User: The target is CRISPR-associated endoribonuclease Cas2 2: MVRLVITYDIRKDKIRNKLFRLLERYGAWKQYSVFELEINPVHKVELFHSIADLIEDTDRVRIYDLCERCQGKITELGEVSPDKMQVVI

The starting design is a 91-residue minibinder: NSLERRGLLAYRRMMESAVEDARMTARETGDPALVRRVPDLWLEVLDKQLARVLRRFPPGSPSWLRLRRRARSLKAGARRAFREIARRMAQ

Structure prediction before any mutation:
């Protein structure tokens, strides 16, 4: 399993909404245009394939692999973001 | 050309990530089917990204031809790395 942070800047509302729903299937919304995922390598590259199919040439998606050490260094200031388990409804 | 060079650098980094993910899959699972599947899916992603980079340049232009040729060379190198990973797992 790897942990990913996915950030995006999507021009068209329709595409941005589709990306939001896609990412919700894999992980937790943290804040506007930021998701965190725990994912195995096969699901990771399947997700990348789906993102690549969805976005347009001028859209931007940045994806960070967080090593285990880096995951322990995440700091939240202000309102605490949702966890994946906390989004079960 | 700065745009050409940045495009090639980004593509190379994705290729390196694909190879590292394949190594992790072999090391952590030891499953031959997954060791084959991860590279196949990555190559599809890389092809899509290359197409995006190439669309920034007129087809057949010097930049387009250089990028395409260099990207093909990188892809051949990645395919060799994927084969080596699979071969080492079989030992």
């Amino acid at each position: 399993m790897v942990r990913l942070v996915i950030t995006y800047d999507i021009r068209k509302d329709k595409i941005r909404n589709k990306l939001f729903r896609l990412l919700e299937r894999y992980g937790a919304w943290k804040q506007y245009s930021v998701f965190e995922l725990e994912i195995n390598p096969v699901h990771k590259v399947e997700l990348f394939h789906s993102i690549a199919d969805l976005i347009e040439d001028t859209d931007r998606v940045r994806i960070y692999d967080l090593c285990e050490r880096c995951q322990g260094k995440i700091t939240e200031l202000g309102e605490v973001s949702p966890d994946k388990m906390q989004v079960v409804i | 050309n700065s745009l050409e060079r940045r495009g090639l650098l980004a593509y190379r980094r994705m290729m390196e990530s694909a190879v590292e993910d394949a190594r992790m899959t072999a090391r952590e699972t030891g499953d031959p089917a997954l060791v084959r599947r991860v590279p196949d899916l990555w190559l599809e992603v890389l092809d899509k990204q290359l197409a995006r980079v190439l669309r920034r340049f007129p087809p057949g232009s010097p930049s387009w031809l250089r990028l395409r040729r260099r990207a093909r060379s990188l892809k051949a190198g990645a395919r060799r790395a994927f084969r080596e990973i699979a071969r080492r797992m079989a030992q």

How does it sit on the target?

Expert: All structures here are computed, so every effect on binding is a prediction rather than a measurement.

The binder lays its second helix along a target helix. Its Leu34, Arg37 and Val38 gather around target Val42, while its Leu41, Trp42 and Val45 cover the patch formed by target Val45, Phe48 and His49. Binder Glu44 hydrogen-bonds to that histidine.

Salt bridges flank this core: binder Arg37 to target Glu46, Lys48 to target Asp53, and Arg52 and Arg55 to target Asp57. From the first helix, binder Asp21 pairs with target Lys44 but also lies near the like-charged target Asp65. This design is the initial template, the best so far against which a mutant is compared.

User: Does the Arg37Asn, Arg52Lys, Arg55Glu mutant lose affinity for the target?

Expert: Yes, a large loss is predicted, with no reliable pose. All three arginines pair with target acids in the template. Asn37 gives up the charge facing target Glu46, and Glu55 would probably repel target Asp57, though the separate effects are unknown.

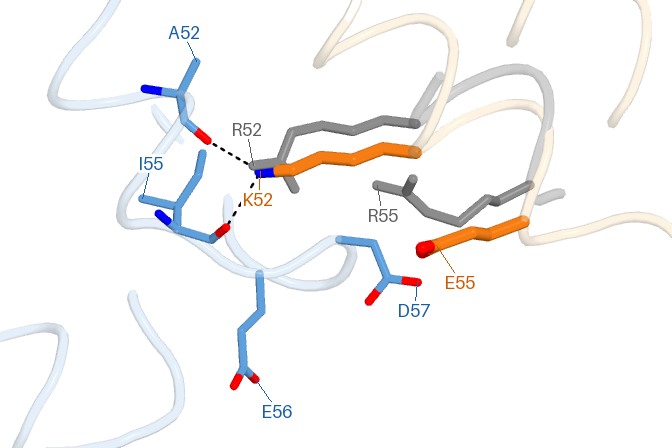
Arg52Lys and Arg55Glu near target Ala52, Ile55, Glu56 and Asp57, with old side chains gray, new ones orange and target residues blue. Dashes in these pictures mark polar contacts in a single prediction; a bond that most other predictions lack is treated as absent in the text.

User: Leu41Ala, Val45Thr and Arg52Val: keep or toss, binding-wise?

Expert: Toss; predicted binding worsens sharply, and the pose becomes uncertain. Ala41 offers less surface to target Val45, Thr45 brings a hydroxyl to target Phe48, and Val52 cannot form a salt bridge with target Asp57. Any of these could contribute.

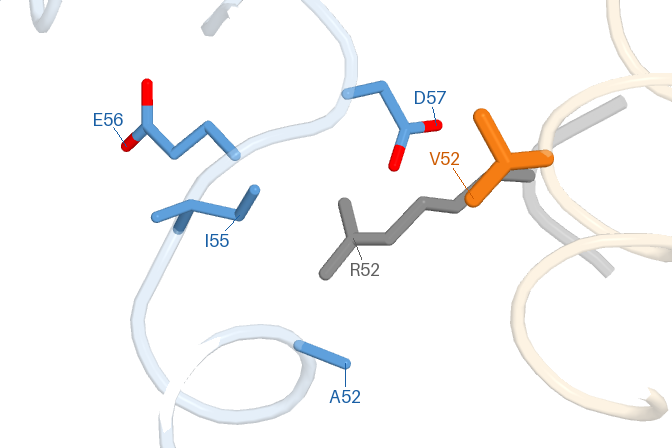
Arg52Val near target Ala52, Ile55, Glu56 and Asp57.

User: So if I introduce Trp42Phe, Lys48Arg and Arg55Glu, does binding go down?

Expert: Yes, it is predicted to drop steeply, leaving no trustworthy placement. Phe42 would put a smaller ring against target Val45 and Phe48, while Arg48 retains the charge for target Asp53. The reversed charge beside target Asp57 is again a suspect.

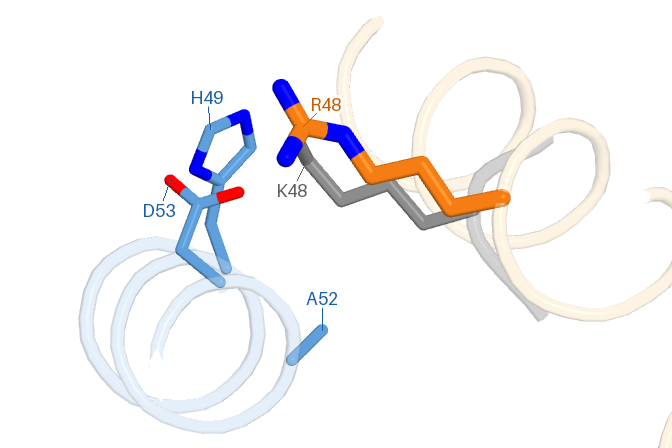
Lys48Arg near target His49, Ala52 and Asp53, with the mutant laid onto the template's pose.

User: Verdict on Phe57Leu?

Expert: Strongly beneficial in the prediction, so this becomes the template. Neither side chain at this binder loop position holds a steady target contact. Elsewhere, binder Asp21 now touches target Pro41, and binder Arg52 lies closer against target Asp57. The helices may settle differently, but the contacts do not explain so large a gain.

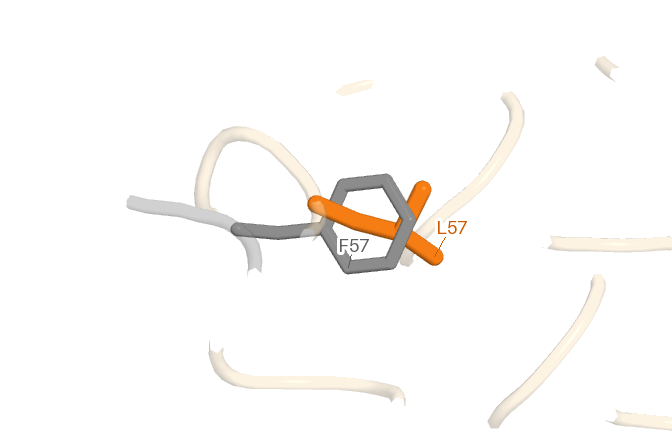
Phe57Leu, with no target residue close enough to draw.

User: Do Arg37Tyr, Val45Ile and Arg56Gln give better affinity than the template has?

Expert: Yes, better predicted affinity, and all three carry forward. Tyr37 trades the salt bridge with target Glu46 for a hydrogen bond, and rests against both that residue and target Val42. An aromatic ring with a polar tip plausibly suits this mixed surface. Ile45 keeps the contacts with target Phe48 and His49, Gln56 has no steady partner, and binder Val38 gains target Val45. The credit cannot be assigned to one substitution.

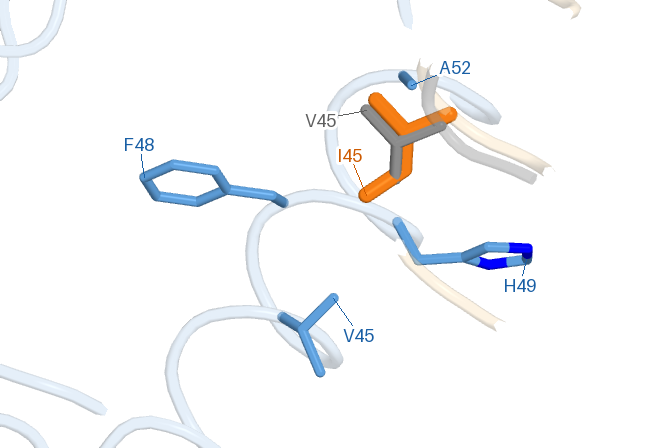
Val45Ile near target Val45, Phe48, His49 and Ala52.

User: Is Arg88Glu deleterious to binding?

Expert: No, it is predicted to be neutral, and the template stays. This third-helix position has no lasting target contact with either charge, which probably explains the tolerance.

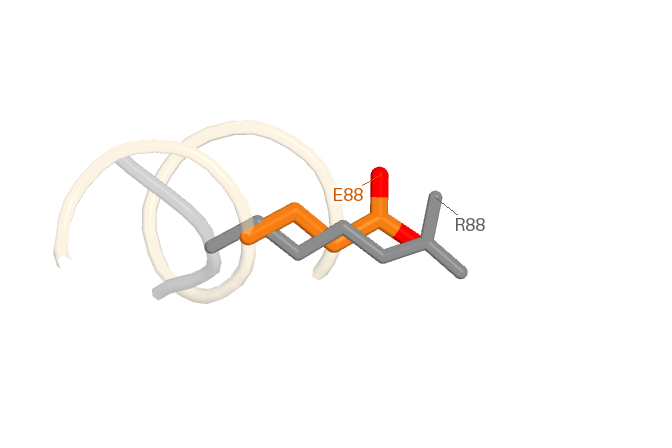
Arg88Glu, with no target residue within drawing range.

User: Does the Asp21Phe, Glu44Leu, Ile45Thr mutant lose affinity?

Expert: Yes, much of its predicted affinity is lost, and no dependable pose emerges. Phe21 cannot pair with target Lys44, and Leu44 lacks a group to hydrogen-bond with target His49. Thr45 meanwhile makes the core more polar, so the chemistry seems mismatched in both directions.

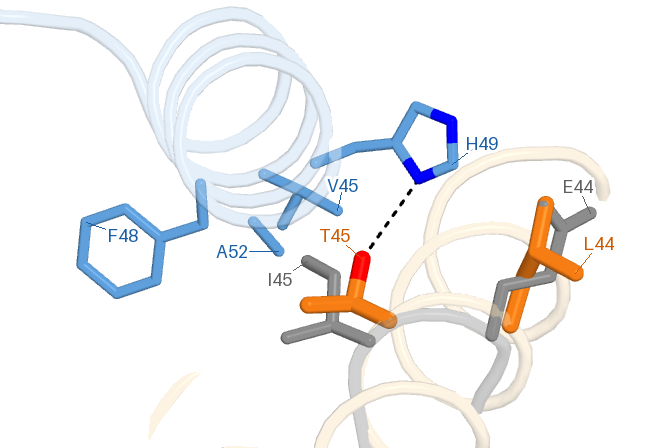
Ile45Thr and Glu44Leu near target Val45, Phe48, His49 and Ala52.

User: Asp21Glu, Glu28Ala and Glu44Pro: keep or toss?

Expert: Toss; modelled binding is far worse, with the placement unresolved. Glu21 preserves the charge facing target Lys44, and binder Glu28 only grazes target Met1 and Pro41 to begin with. Pro44 is the likeliest cause, since it removes the partner for target His49 and can kink the main binding helix.

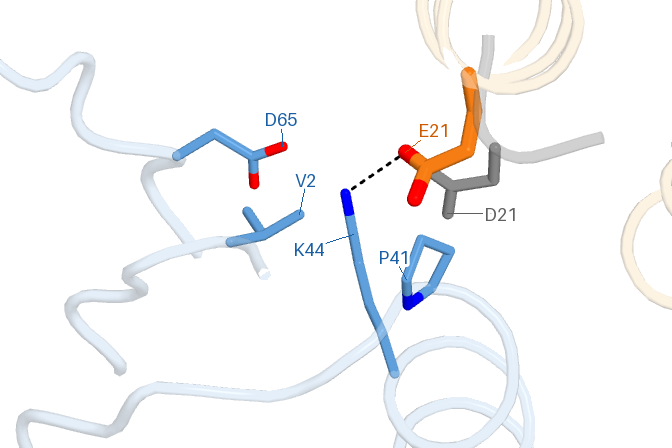
Asp21Glu near target Val2, Pro41, Lys44 and Asp65.

User: So if I introduce Lys48Gln, does binding go down?

Expert: No, it is expected to hold steady, and the template keeps Lys48. The lysine touches target Ala52 and forms a salt bridge with target Asp53, whereas glutamine hydrogen-bonds to that aspartate. A neutral donor apparently suffices here.

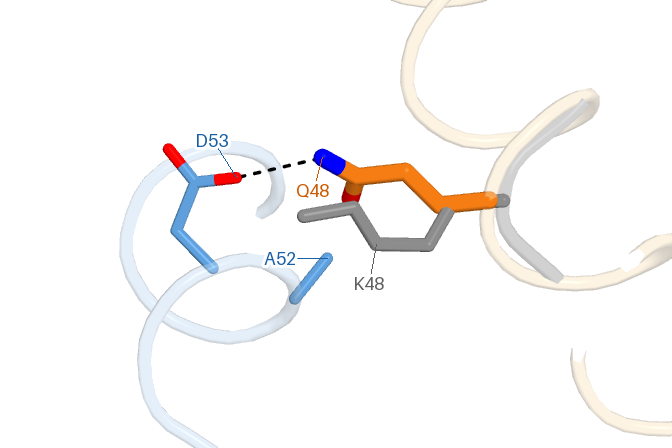
Lys48Gln near target Ala52 and Asp53.

User: Verdict on Met24Tyr, Leu41Pro and Arg52Lys?

Expert: Highly detrimental by prediction, with no credible pose. In the template, binder Met24 nestles against target Val2 and Pro41, and Leu41 spans target Val45, Glu46 and His49. Tyr24 adds bulk, and Pro41 probably distorts the binder's helix. Lys52 also has fewer donors than arginine, which reaches both target Asp57 and the backbone of target Ala52 and Ile55.

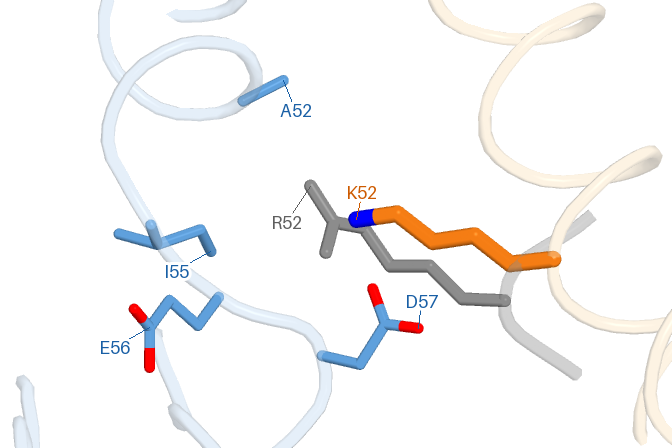
Arg52Lys near target Ala52, Ile55, Glu56 and Asp57.

User: Do Leu41Ala, Ile45Ala and Lys48Arg give better affinity than the template?

Expert: No, much poorer predicted affinity. Ala41 still touches target Val45 and gains a backbone hydrogen bond with target His49, but loses target Glu46. Ala45 no longer reaches target Phe48. Arg48 keeps the bridge to target Asp53 and bonds to target His49, while binder Glu44 loses its own bond to that histidine. The new polar contacts seem a poor exchange for a well-filled hydrophobic core.

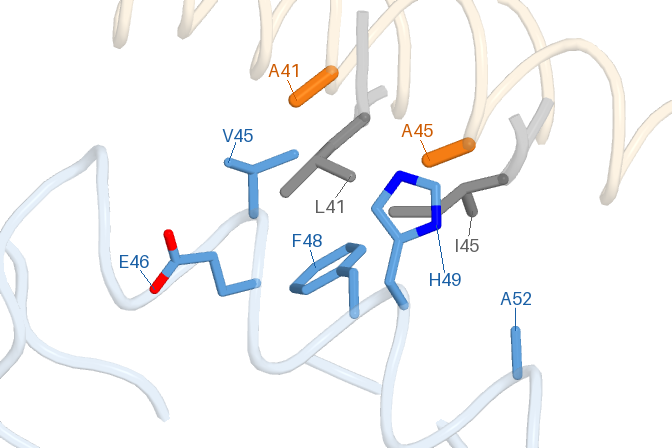
Leu41Ala and Ile45Ala near target Val45, Glu46, Phe48, His49 and Ala52.

User: Is Met24Pro deleterious?

Expert: Yes, severely so in the prediction. The methionine's contacts with target Val2 and Pro41 disappear. Binder Asp21 also slips off target Pro41 and ends up near target Asp65. Proline lacks the backbone NH that a helix needs, so it may disturb the first helix as a whole.

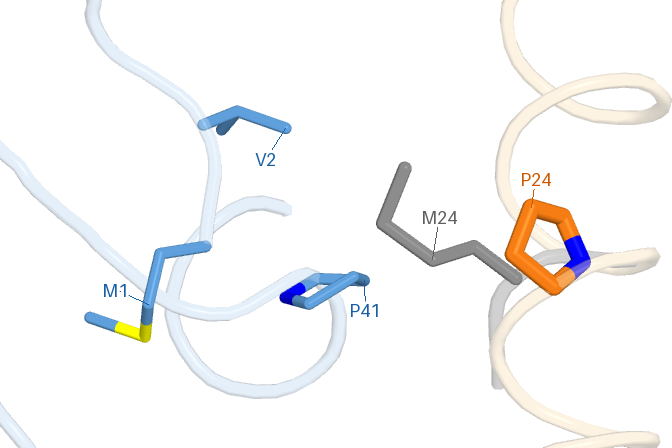
Met24Pro near target Met1, Val2 and Pro41.

User: Does the Glu44Tyr, Gln49Phe, Arg52Lys mutant lose affinity?

Expert: Yes, predicted affinity falls. Tyr44 still leans on target His49, but hydrogen-bonds to target Asp53 instead. Phe49 loses the glutamine's light touch on target Ala52. Lys52 stays beside target Asp57 without the salt bridge or the backbone hydrogen bonds, suggesting that positive charge alone does not replace arginine's forked tip.

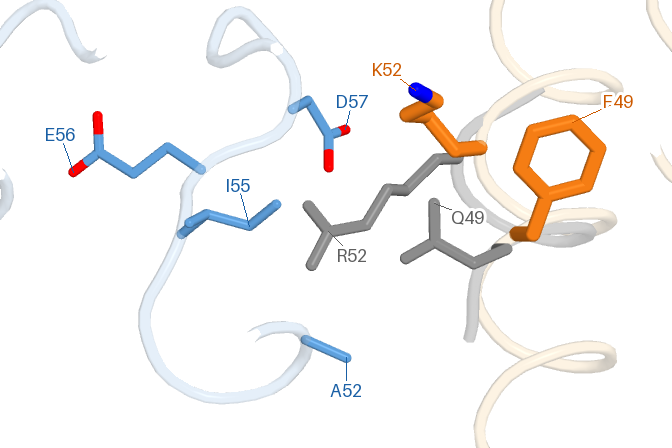
Arg52Lys and Gln49Phe near target Ala52, Ile55, Glu56 and Asp57.

User: Ile45Thr, Lys48Ile and Arg55Tyr: keep or toss?

Expert: Toss; computed binding worsens greatly, and the binder finds no convincing position. Ile48 offers target Asp53 no polar partner, and Tyr55 removes a charge facing target Asp57. Thr45 again accompanies a large loss, though never as the sole substitution.

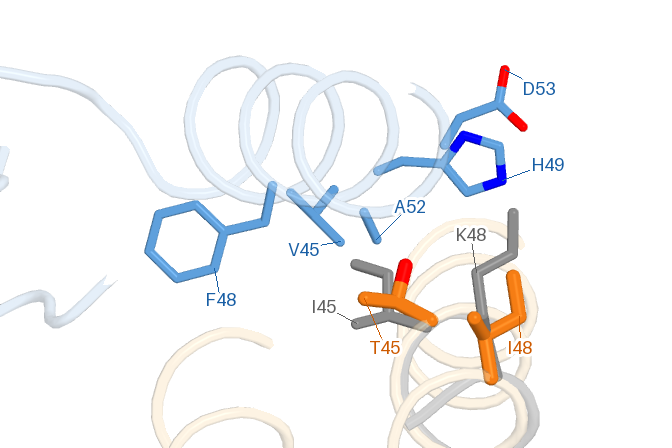
Lys48Ile and Ile45Thr near target Val45, Phe48, His49, Ala52 and Asp53, with the mutant superposed on the template's pose.

User: So if I introduce Ser17Leu, Asp21Gly and Arg52Trp, does binding go down?

Expert: Yes, a large drop is predicted. Leu17 only brushes target Lys44 and Phe48, and Gly21 abandons the salt bridge to that lysine. Trp52 covers target Ala52, Ile55 and Asp57 without arginine's polar bonds. Binder Glu28 gains target Pro41, and Lys48 bonds to the backbone of target Ala52, but these apparently cannot make up for the lost charge pairs.

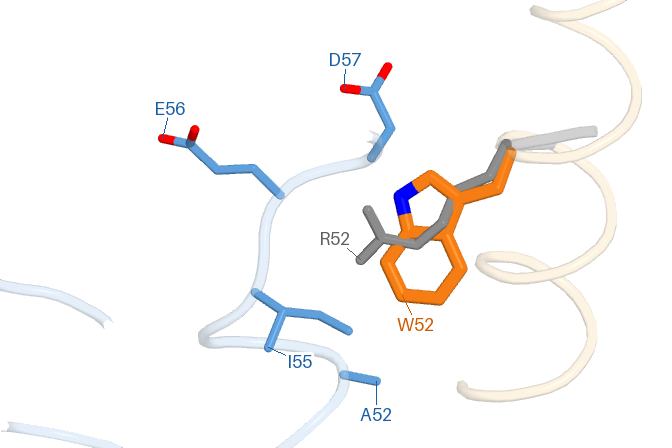
Arg52Trp near target Ala52, Ile55, Glu56 and Asp57.

User: Verdict on Thr25Met?

Expert: Neutral, as modelled, so it is not adopted. Met25 settles against target Pro41 and Val42, which threonine only skims. However, binder Met24 loses target Val2 and Pro41, and binder Asp21 loses the latter too, so the changes may cancel. This also hints that Met24Pro does its harm through helix shape more than lost contacts.

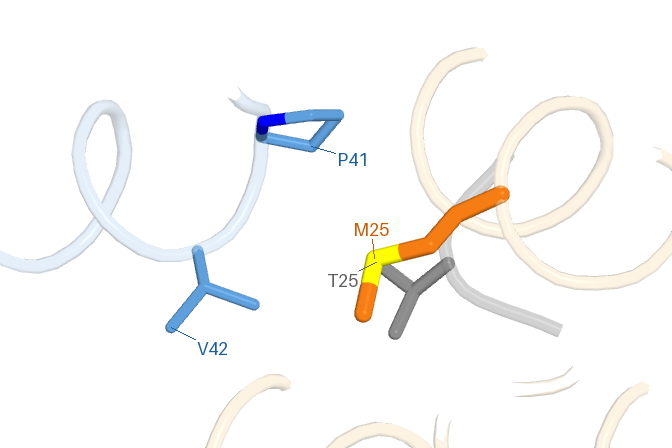
Thr25Met near target Pro41 and Val42.

User: Do Arg12Glu, Ile45Val and Leu57Phe give better affinity than the template?

Expert: No, about equal predicted affinity, and the template stands. Binder Val45 meets target Phe48 and His49 just as isoleucine does, and positions 12 and 57 remain without steady contacts. Restoring Phe57 brings no net loss in this combination, so leucine's earlier advantage may depend on the surrounding sequence.

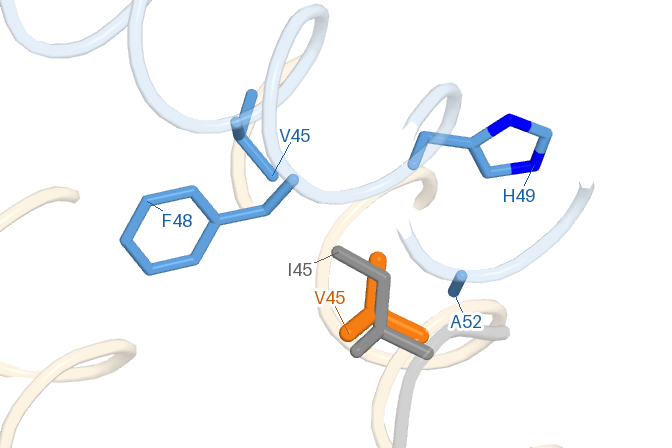
Ile45Val near target Val45, Phe48, His49 and Ala52.

User: Are Tyr37Phe, Glu44Thr and Arg55Lys deleterious?

Expert: Yes, they are predicted to be very damaging. Phe37 keeps the ring against target Val42 and Glu46 but cannot hydrogen-bond to the glutamate. The shorter Thr44 hardly reaches target His49. Since Lys55 preserves the bridge to target Asp57, the missing hydrogen bonds are the more plausible cause.

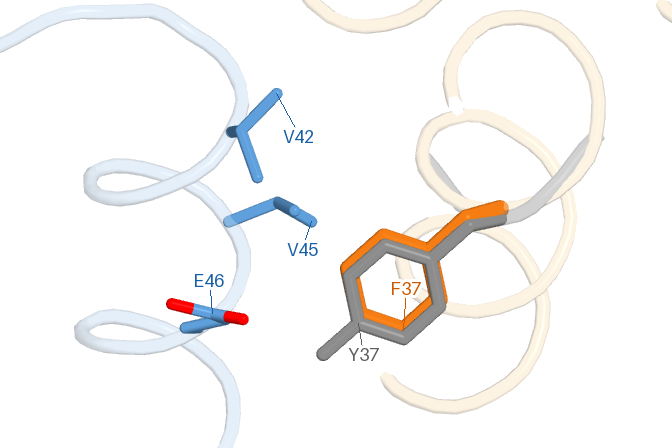
Tyr37Phe near target Val42, Val45 and Glu46.

User: Does the Ala10Asn, Ile45Val, Val53Ser mutant lose affinity?

Expert: No, it gains predicted affinity and becomes the template. Binder Val45 retains target Phe48 and His49, while positions 10 and 53 have no steady target contact before or after. Binder Val38 actually loses target Val45, and Lys48 loses target Ala52, so the contacts leave the gain unexplained.

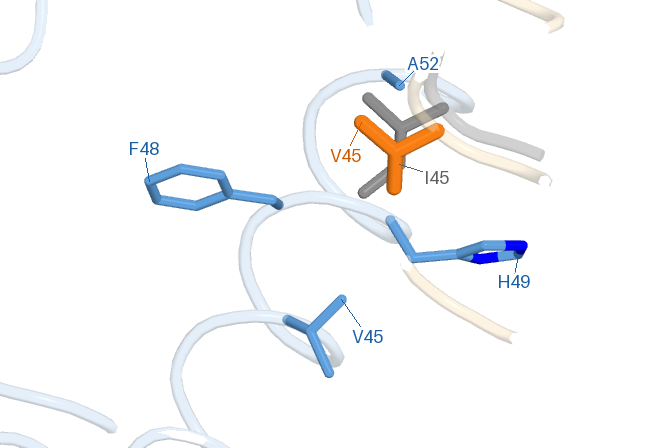
Ile45Val beside target Val45, Phe48, His49 and Ala52.

User: Which design is best overall?

Expert: That last mutant, with this sequence: NSLERRGLLNYRRMMESAVEDARMTARETGDPALVRYVPDLWLEVLDKQLARSLRQLPPGSPSWLRLRRRARSLKAGARRAFREIARRMAQ

It differs from the start by Ala10Asn, Arg37Tyr, Val53Ser, Arg56Gln and Phe57Leu. Its interface is modelled with confidence, and its predicted binding is far better. Of the changed residues, only Tyr37 steadily touches the target.

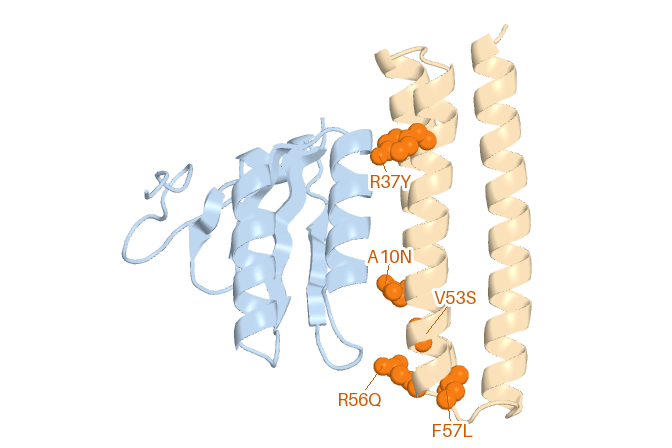
The whole final complex, with the target pale blue, the binder pale orange and the side chains that differ from the start as orange spheres.

User: What does this target want from a binder?

Expert: The predictions favor an unbroken helix with a hydrophobic center. Binder Leu34 and Val38 cover target Val42, while Leu41, Trp42 and either valine or isoleucine at 45 cover target Val45, Phe48 and His49. From the first helix, Met24 adds contact with target Val2 and Pro41.

Around that center, they favor matched polar partners: binder Asp21 for target Lys44, Tyr37 for target Glu46, and Glu44 for target His49. Position 48 can offer lysine or glutamine to target Asp53. Arginine at 52 serves both the target backbone and Asp57, supported by a positive charge at 55.

They disfavor prolines in the contacting helices, small or polar side chains at 41 and 45, an acid at 55, and replacing the polar partners with hydrophobic residues. Most of these preferences are inferred from combined substitutions, so individual contributions remain uncertain. Positions without target contacts, such as binder 57, can also shift predicted binding and are worth exploring.